The starting design is a 77-residue minibinder that lays two helices against a cyclic nucleotide-binding domain-containing protein from Bradyrhizobium. All structures and binding effects here are computed rather than measured, and may be mistaken.

Target sequence: MTFEPGNAKTAVQSAWKGLDRRVFPAGATIFAEGELGTIAYILLRGDVTIFVGYGTAQQRALTELKPGQMFGVHALMAGAQRAASAFTKGGCELLAVSEEKLKQKLDEADPFLRYWVDYLSKRIIDLSTQ

Starting design: SSASLSPEQRREILETLSELLGQIISLISKLAAGAAEEEEEEEEEEDEEEAEAALWAQIFSKIATANKLLEILEASQ

Backbone model:
Amino acid sequence: MTFEPGNAKTAVQSAWKGLDRRVFPAGATIFAEGELGTIAYILLRGDVTIFVGYGTAQQRALTELKPGQMFGVHALMAGAQRAASAFTKGGCELLAVSEEKLKQKLDEADPFLRYWVDYLSKRIIDLSTQ
Amino acid sequence: SSASLSPEQRREILETLSELLGQIISLISKLAAGAAEEEEEEEEEEDEEEAEAALWAQIFSKIATANKLLEILEASQ
Repeated sequence: MTFEPGNAKTAVQSAWKGLDRRVFPAGATIFAEGELGTIAYILLRGDVTIFVGYGTAQQRALTELKPGQMFGVHALMAGAQRAASAFTKGGCELLAVSEEKLKQKLDEADPFLRYWVDYLSKRIIDLSTQ
Repeated sequence: SSASLSPEQRREILETLSELLGQIISLISKLAAGAAEEEEEEEEEEDEEEAEAALWAQIFSKIATANKLLEILEASQ
């Protein structure tokens, strides 16, 4: 008896054609807090958890992602360091999204949504440096 | 009252905003994908309009949440 969770995977791959697929094994760190963010990711299958203070006594899980969700976008758009670590317990499949591809996709979007995405990204940067 | 946020609370709100940004971009990509897959002639036109409206509603709801979180951060400065 097989249950196919692939509706999110199929829809994501249709929406984001030509992106590199990345597979991370169980227990892998996808990116670490403090690294420069050059790639955003979309979760196709598996699990991803976002941690703050990863690897320290103050480590705390902030969220668990669901298939179809994009993460790591802020650091990519801001050209900034990762504010958190991304980790997979059981392994995962991701699509890698470059800055160029993200901008291309946003340019195809409704102008209001594109403006608001740029606005939020800038506000997060400004508030993060205070 | 503006000094009520701890550094940890501030960091968590900023990460929530970053997650909302990603969620909104994901919804935007669904809007684009829906346009690319529309050519099933059947009764889908009304269903597609309802689905698109639901996506827009989700996007605006997340924008509203993000704006509230931004207000909280700005008030704590």

The binder's first helix sets Leu14, Leu17, Leu21, Ile25 and Ile28 against a largely hydrophobic target surface that includes Val73, Leu113, Val117, Ile124 and Leu127. Its second helix adds Trp56, Phe60 and Ile63 around the target's Phe112, Leu113 and Trp116. Salt bridges join binder Glu12 to target Arg60, and binder Glu74 to target Arg123. Each trial alters the best design so far, called the incumbent, and is compared with it.

What does A33E, in the first helix, do? It is predicted to be tolerated, and the incumbent stays. The alanine rests against target Ala15, whereas the glutamate reaches target Ala11. Binder Arg11 also gains a salt bridge to the target's own Glu33, with no evident benefit.

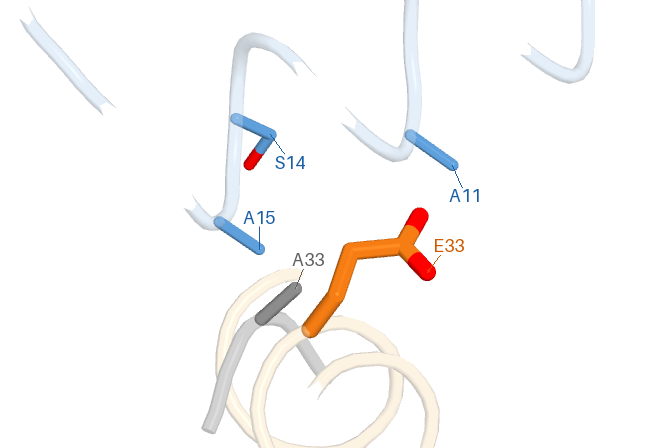
A33E beside target Ala11, Ser14 and Ala15, with the old side chain gray, the new one orange and target residues blue. The close-ups each come from a single predicted structure, whose polar contacts are dashed; only those that persist from model to model count as bonds in the text.

How do L14K and G22P fare together in that helix? The pair is predicted to bind far worse. Binder Leu14 covers target Leu127 and Ser128, and Gly22 grazes target Met70 and Val73, but the variant cannot be placed reliably. A charge on a hydrophobic patch and a proline within a helix are both plausible causes.

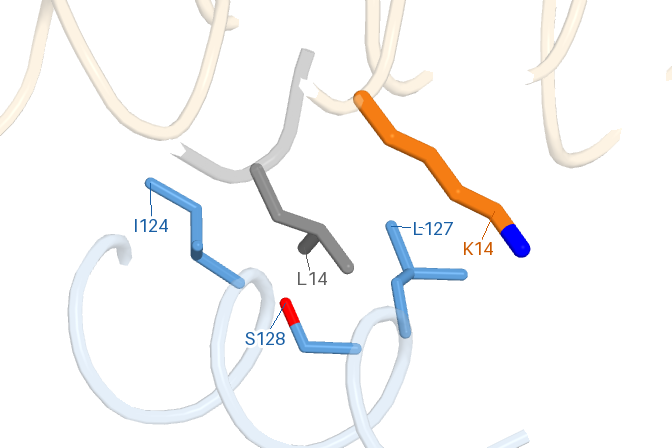
L14K with target Ile124, Leu127 and Ser128.

What follows from N67Q in the second helix? Predicted binding is about the same, so the substitution is not kept. The longer amide turns a glancing contact with target Trp116 into a fuller one, but binder Ala66 loses that tryptophan, and the changes may cancel.

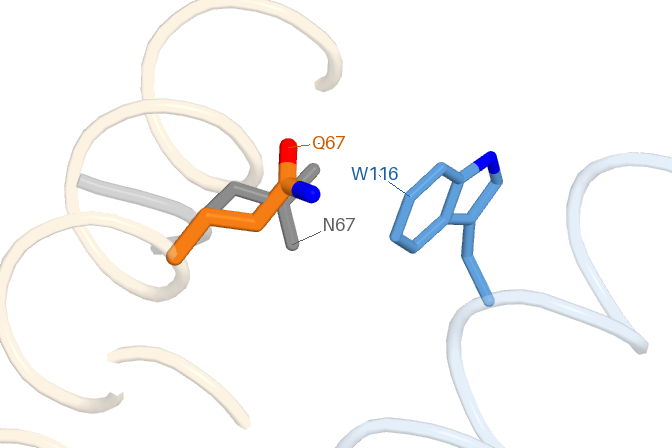
N67Q with target Trp116.

What if A32M accompanies A33E? The pair is predicted to bind better and becomes the incumbent. Binder Ala32 has no lasting contact, while methionine reaches target Lys105, Glu108 and Ala109, probably lying along their hydrocarbon portions. Position 33 still touches target Ala15. Since A33E alone is neutral, Met32 appears to be needed for the gain, though the two may cooperate.

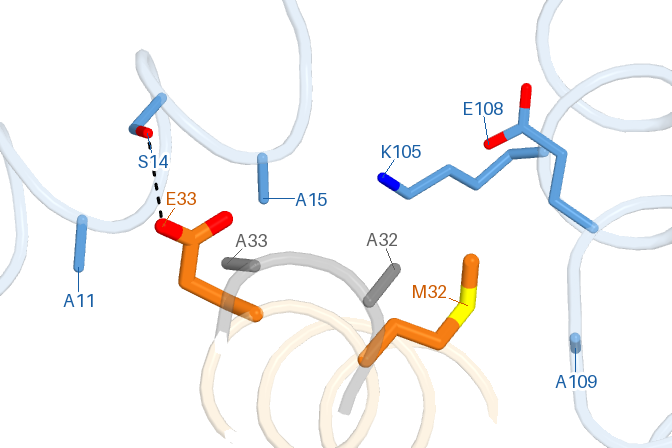
A32M and A33E with target Ala15, Lys105, Glu108 and Ala109.

How does removing a first-helix hydroxyl with S29A affect the design? It is predicted to strengthen binding and is carried forward. The serine touches target Trp16 and hydrogen-bonds to it. Alanine gives up the bond, keeps the contact and adds target Lys105. A small nonpolar group may fit this spot better, and alanine also favors helices more than serine does.

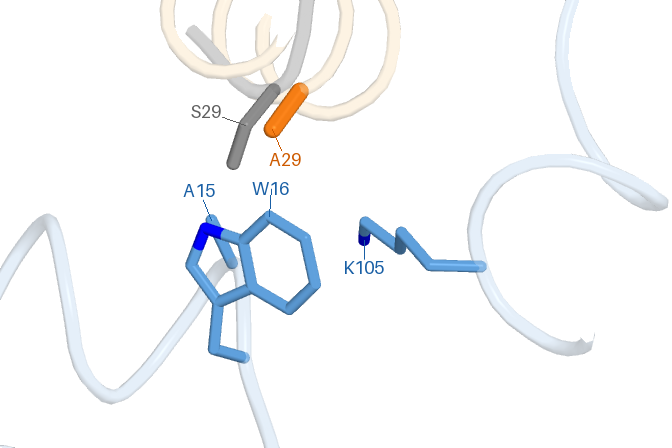
S29A with target Ala15, Trp16 and Lys105.

What comes of a tyrosine in each helix, E12Y and W56Y? They are predicted to be tolerated, leaving the incumbent in place. Binder position 12 keeps target Leu62 but loses its salt bridge to Arg60. Position 56 stays against target Leu113 and now hydrogen-bonds to Asp110, so one polar interaction may offset the other.

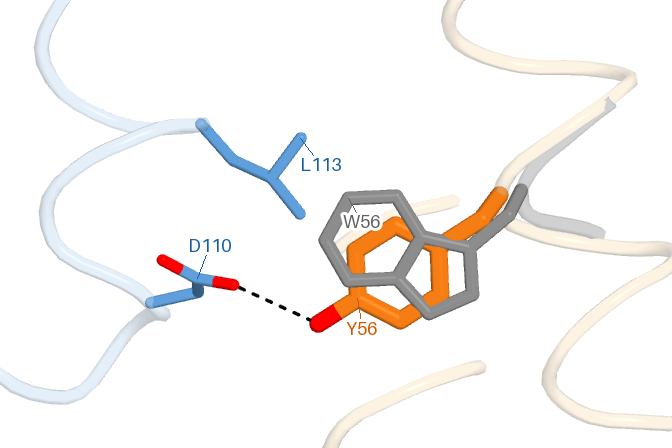
W56Y with target Asp110 and Leu113.

Where does a trial of G22E and A29T lead? It brings a large predicted loss. The glutamate meets target Phe71 and hydrogen-bonds to the backbone of Gly72 and Val73, while threonine keeps target Trp16 but drops Lys105. Binder Ser26 also loses its bond to the backbone of target Gly68. The new contacts may come at the expense of the helix's close fit.

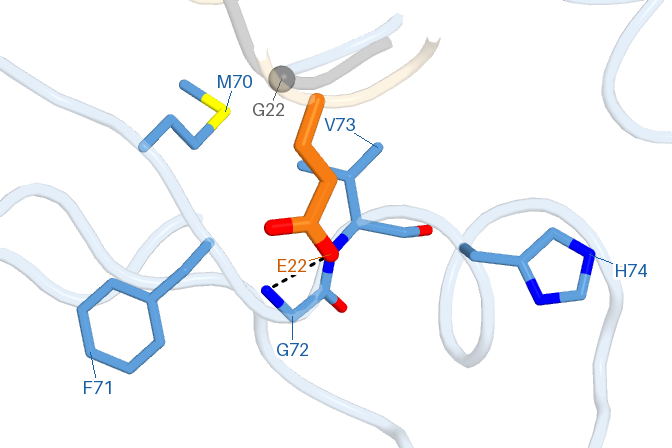
G22E with target Phe71, Gly72 and Val73.

What about an arginine in each helix, E33R and A66R? The pair is predicted to be very damaging. In the incumbent, binder Glu33 touches target Ser14 and binder Ala66 touches target Leu120. The variant has no dependable placement, so contacts cannot explain the result, although a long, charged side chain seems a poor partner for leucine.

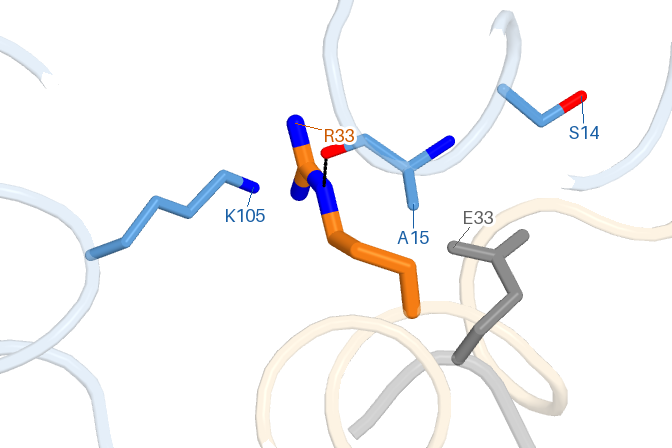
E33R with target Ser14, Ala15 and Lys105.

How does the design take I25L with E74M? It is predicted to bind far worse. Binder Ile25 nestles among target Trp16, Met70, Val73, Leu102 and Val117, and binder Glu74 pairs with target Arg123. No trustworthy arrangement emerges for the variant. Leucine's different branching may not suit the pocket, and methionine cannot form the salt bridge, but the trial does not separate them.

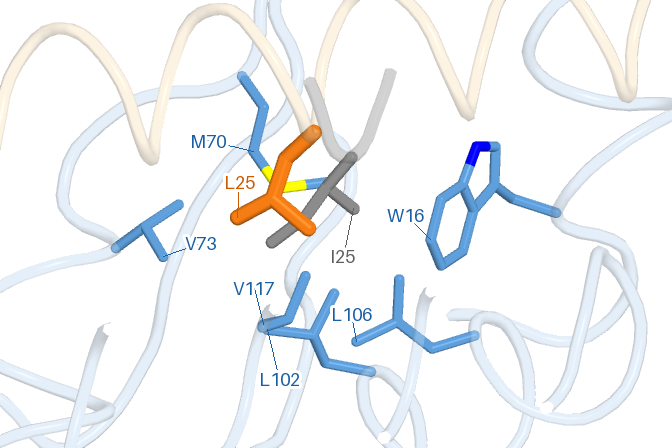
I25L with target Trp16, Met70, Val73, Leu102 and Val117.

What happens with R10Y and G22V in the first helix? They are predicted to weaken binding greatly. Arginine's hydrogen bond to the backbone of target Leu127 gives way to a faint tyrosine contact, and valine only brushes target His74. The binder shifts, and its Ile25 loses target Trp16 and Met70, perhaps because valine needs more room than glycine.

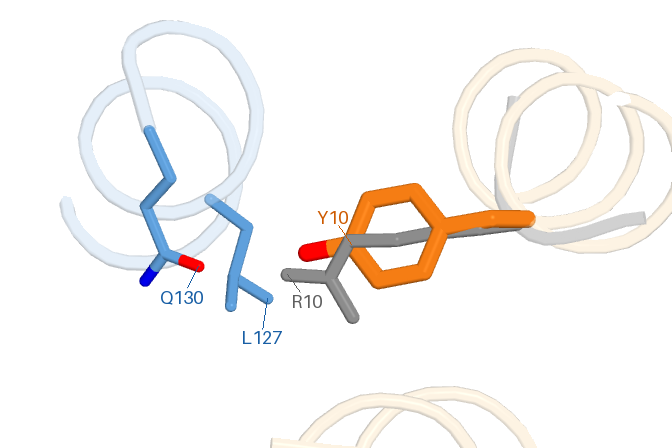
R10Y with target Leu127 and Gln130, the old binder overlaid on the new pose.

What does reversing a first-helix charge with E19R do? It is predicted to bind worse. Both side chains touch target Thr63, but only glutamate hydrogen-bonds to it. That missing bond, along with the lost link from binder Ser26 to target Gly68, may explain the decline.

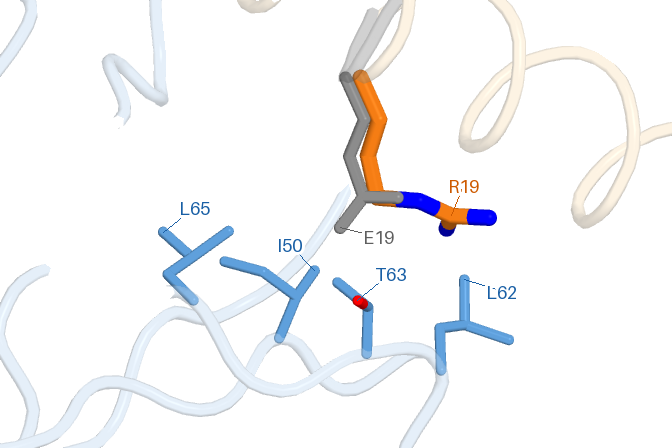
E19R with target Leu62, Thr63 and Leu65.

How do two aromatics in the second helix, L70Y and E74W, compare with the incumbent? The result is a predicted loss. Tyrosine keeps leucine's contact with target Arg123 and adds Leu127, but tryptophan hardly reaches Leu127 and gives up the salt bridge to Arg123. Losing that charge pair is a plausible cost.

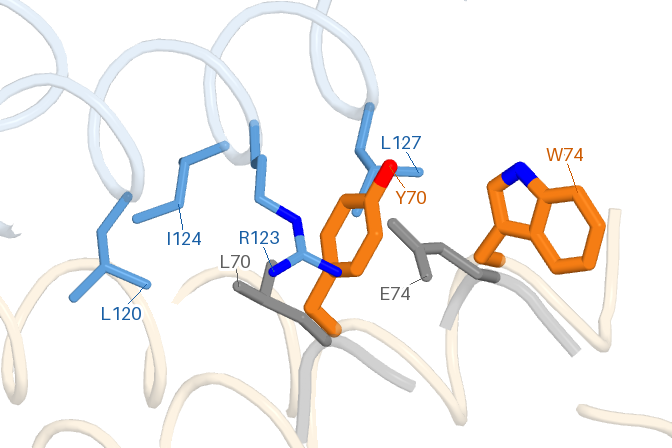
L70Y and E74W with target Arg123 and Leu127.

And E19Y with A29G? This pair is predicted to be damaging. Tyrosine lies against target Thr63 and Leu65 without glutamate's hydrogen bond, and glycine loses alanine's contacts with target Trp16 and Lys105. Either could matter, as could glycine's tendency to loosen a helix.

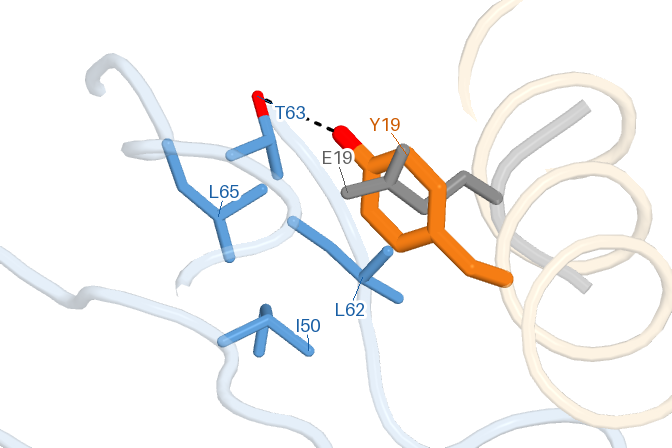
E19Y with target Leu62, Thr63 and Leu65.

What does E33A, restoring the starting residue, bring? It is predicted to bind far worse. Glutamate's contact with target Ser14 is replaced by slight touches on Val12 and Ala15, and binder Glu15 loses target Leu62. These small changes hardly explain so large an effect. Yet the glutamate, neutral in the starting design, matters alongside binder Met32 and Ala29, suggesting that its value depends on its neighbors.

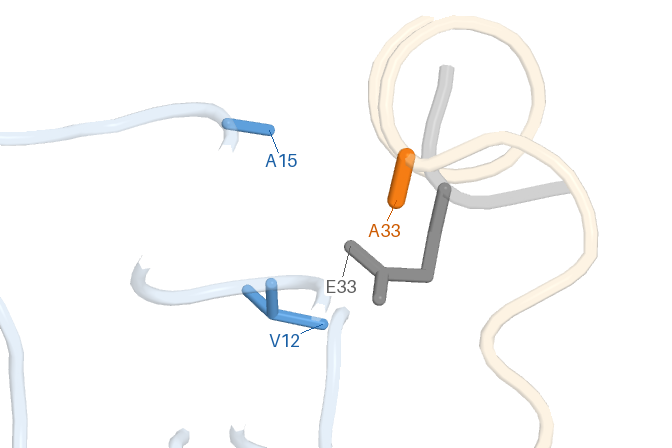
E33A with target Val12 and Ala15, the old binder overlaid on the new pose.

How does a trial of E19D and A29L turn out? It is predicted to weaken binding. Aspartate preserves the hydrogen bond to target Thr63, while leucine keeps target Trp16 but loses Lys105. Binder Ile25 also loses target Trp16, which hints that leucine crowds this spot, though its effect is not isolated.

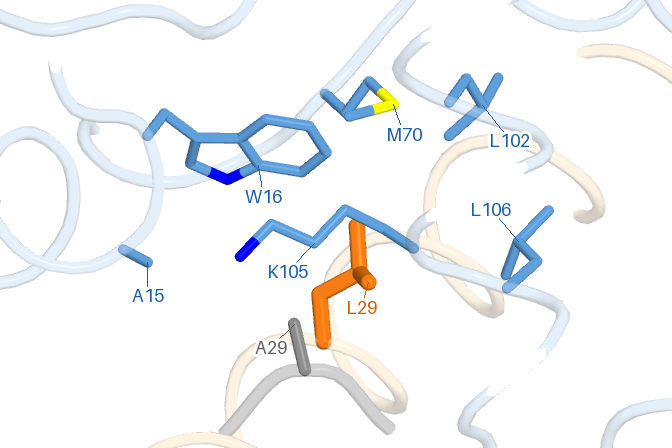
A29L with target Trp16, Met70 and Lys105.

What results from S18F in the first helix together with N67Q? The pair is predicted to be advantageous and becomes the incumbent. Serine only skims target His74 and Ile124, whereas phenylalanine presses against both, plus Val73, Ile125 and Ser128. Glutamine again settles on target Trp116. Because N67Q alone is neutral in the starting design, the ring filling a mostly hydrophobic hollow is the likelier source of the gain.

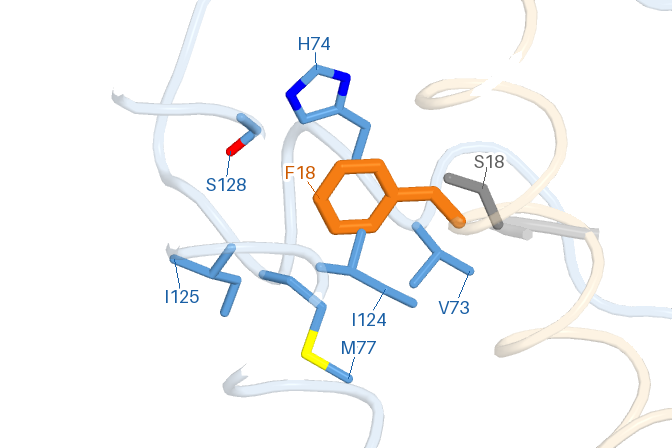
S18F with target Val73, His74, Ile124, Ile125 and Ser128.

What of G22A in the first helix and E71D in the second? They produce a large predicted loss. Aspartate forms a salt bridge to target Arg123 where glutamate has no lasting contact, and alanine just grazes target Val73. However, binder Phe18 loses target Val73 and Ile125, and binder Ser26 loses its bond to target Gly68. Even a methyl group at position 22 may disturb the helix's seating.

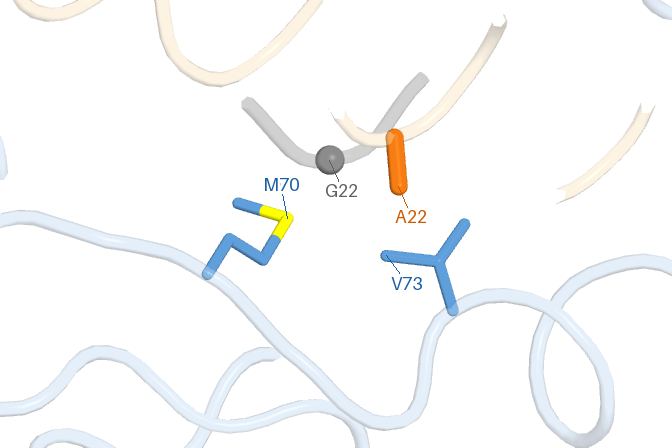
G22A with target Met70 and Val73.

The best design overall carries S18F, S29A, A32M, A33E and N67Q. It is predicted to bind far better than the start, with a confidently modelled interface.

Final design: SSASLSPEQRREILETLFELLGQIISLIAKLMEGAAEEEEEEEEEEDEEEAEAALWAQIFSKIATAQKLLEILEASQ

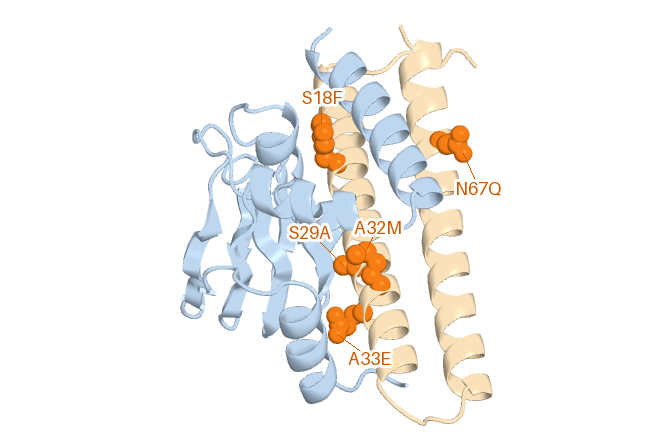
The final complex, with the target pale blue, the binder pale orange and side chains that differ from the start as orange spheres.

For this target, the predictions favor a hydrophobic face built from binder Leu14, Leu17, Leu21, Ile25 and Ile28, extended by an aromatic ring at 18 and methionine at 32. On the second helix, Trp56, Ile59, Phe60, Ile63 and Leu70 follow the target from Phe112 to Ile124. The predictions also favor glycine at binder position 22, alanine at 29 and, in that setting, glutamate at 33.

The polar links that appear worth keeping are binder Ser26 to the target backbone and binder Glu74 to target Arg123. Glutamate is preferred to arginine at 19, although it makes no steady contact in the final model. The predictions discourage any side chain at 22, anything larger or smaller than alanine at 29, positive charge at 14, 33 or 66, leucine at 25 and removal of the acid at 74. Most of these warnings come from paired substitutions, so each one's share of the loss remains uncertain.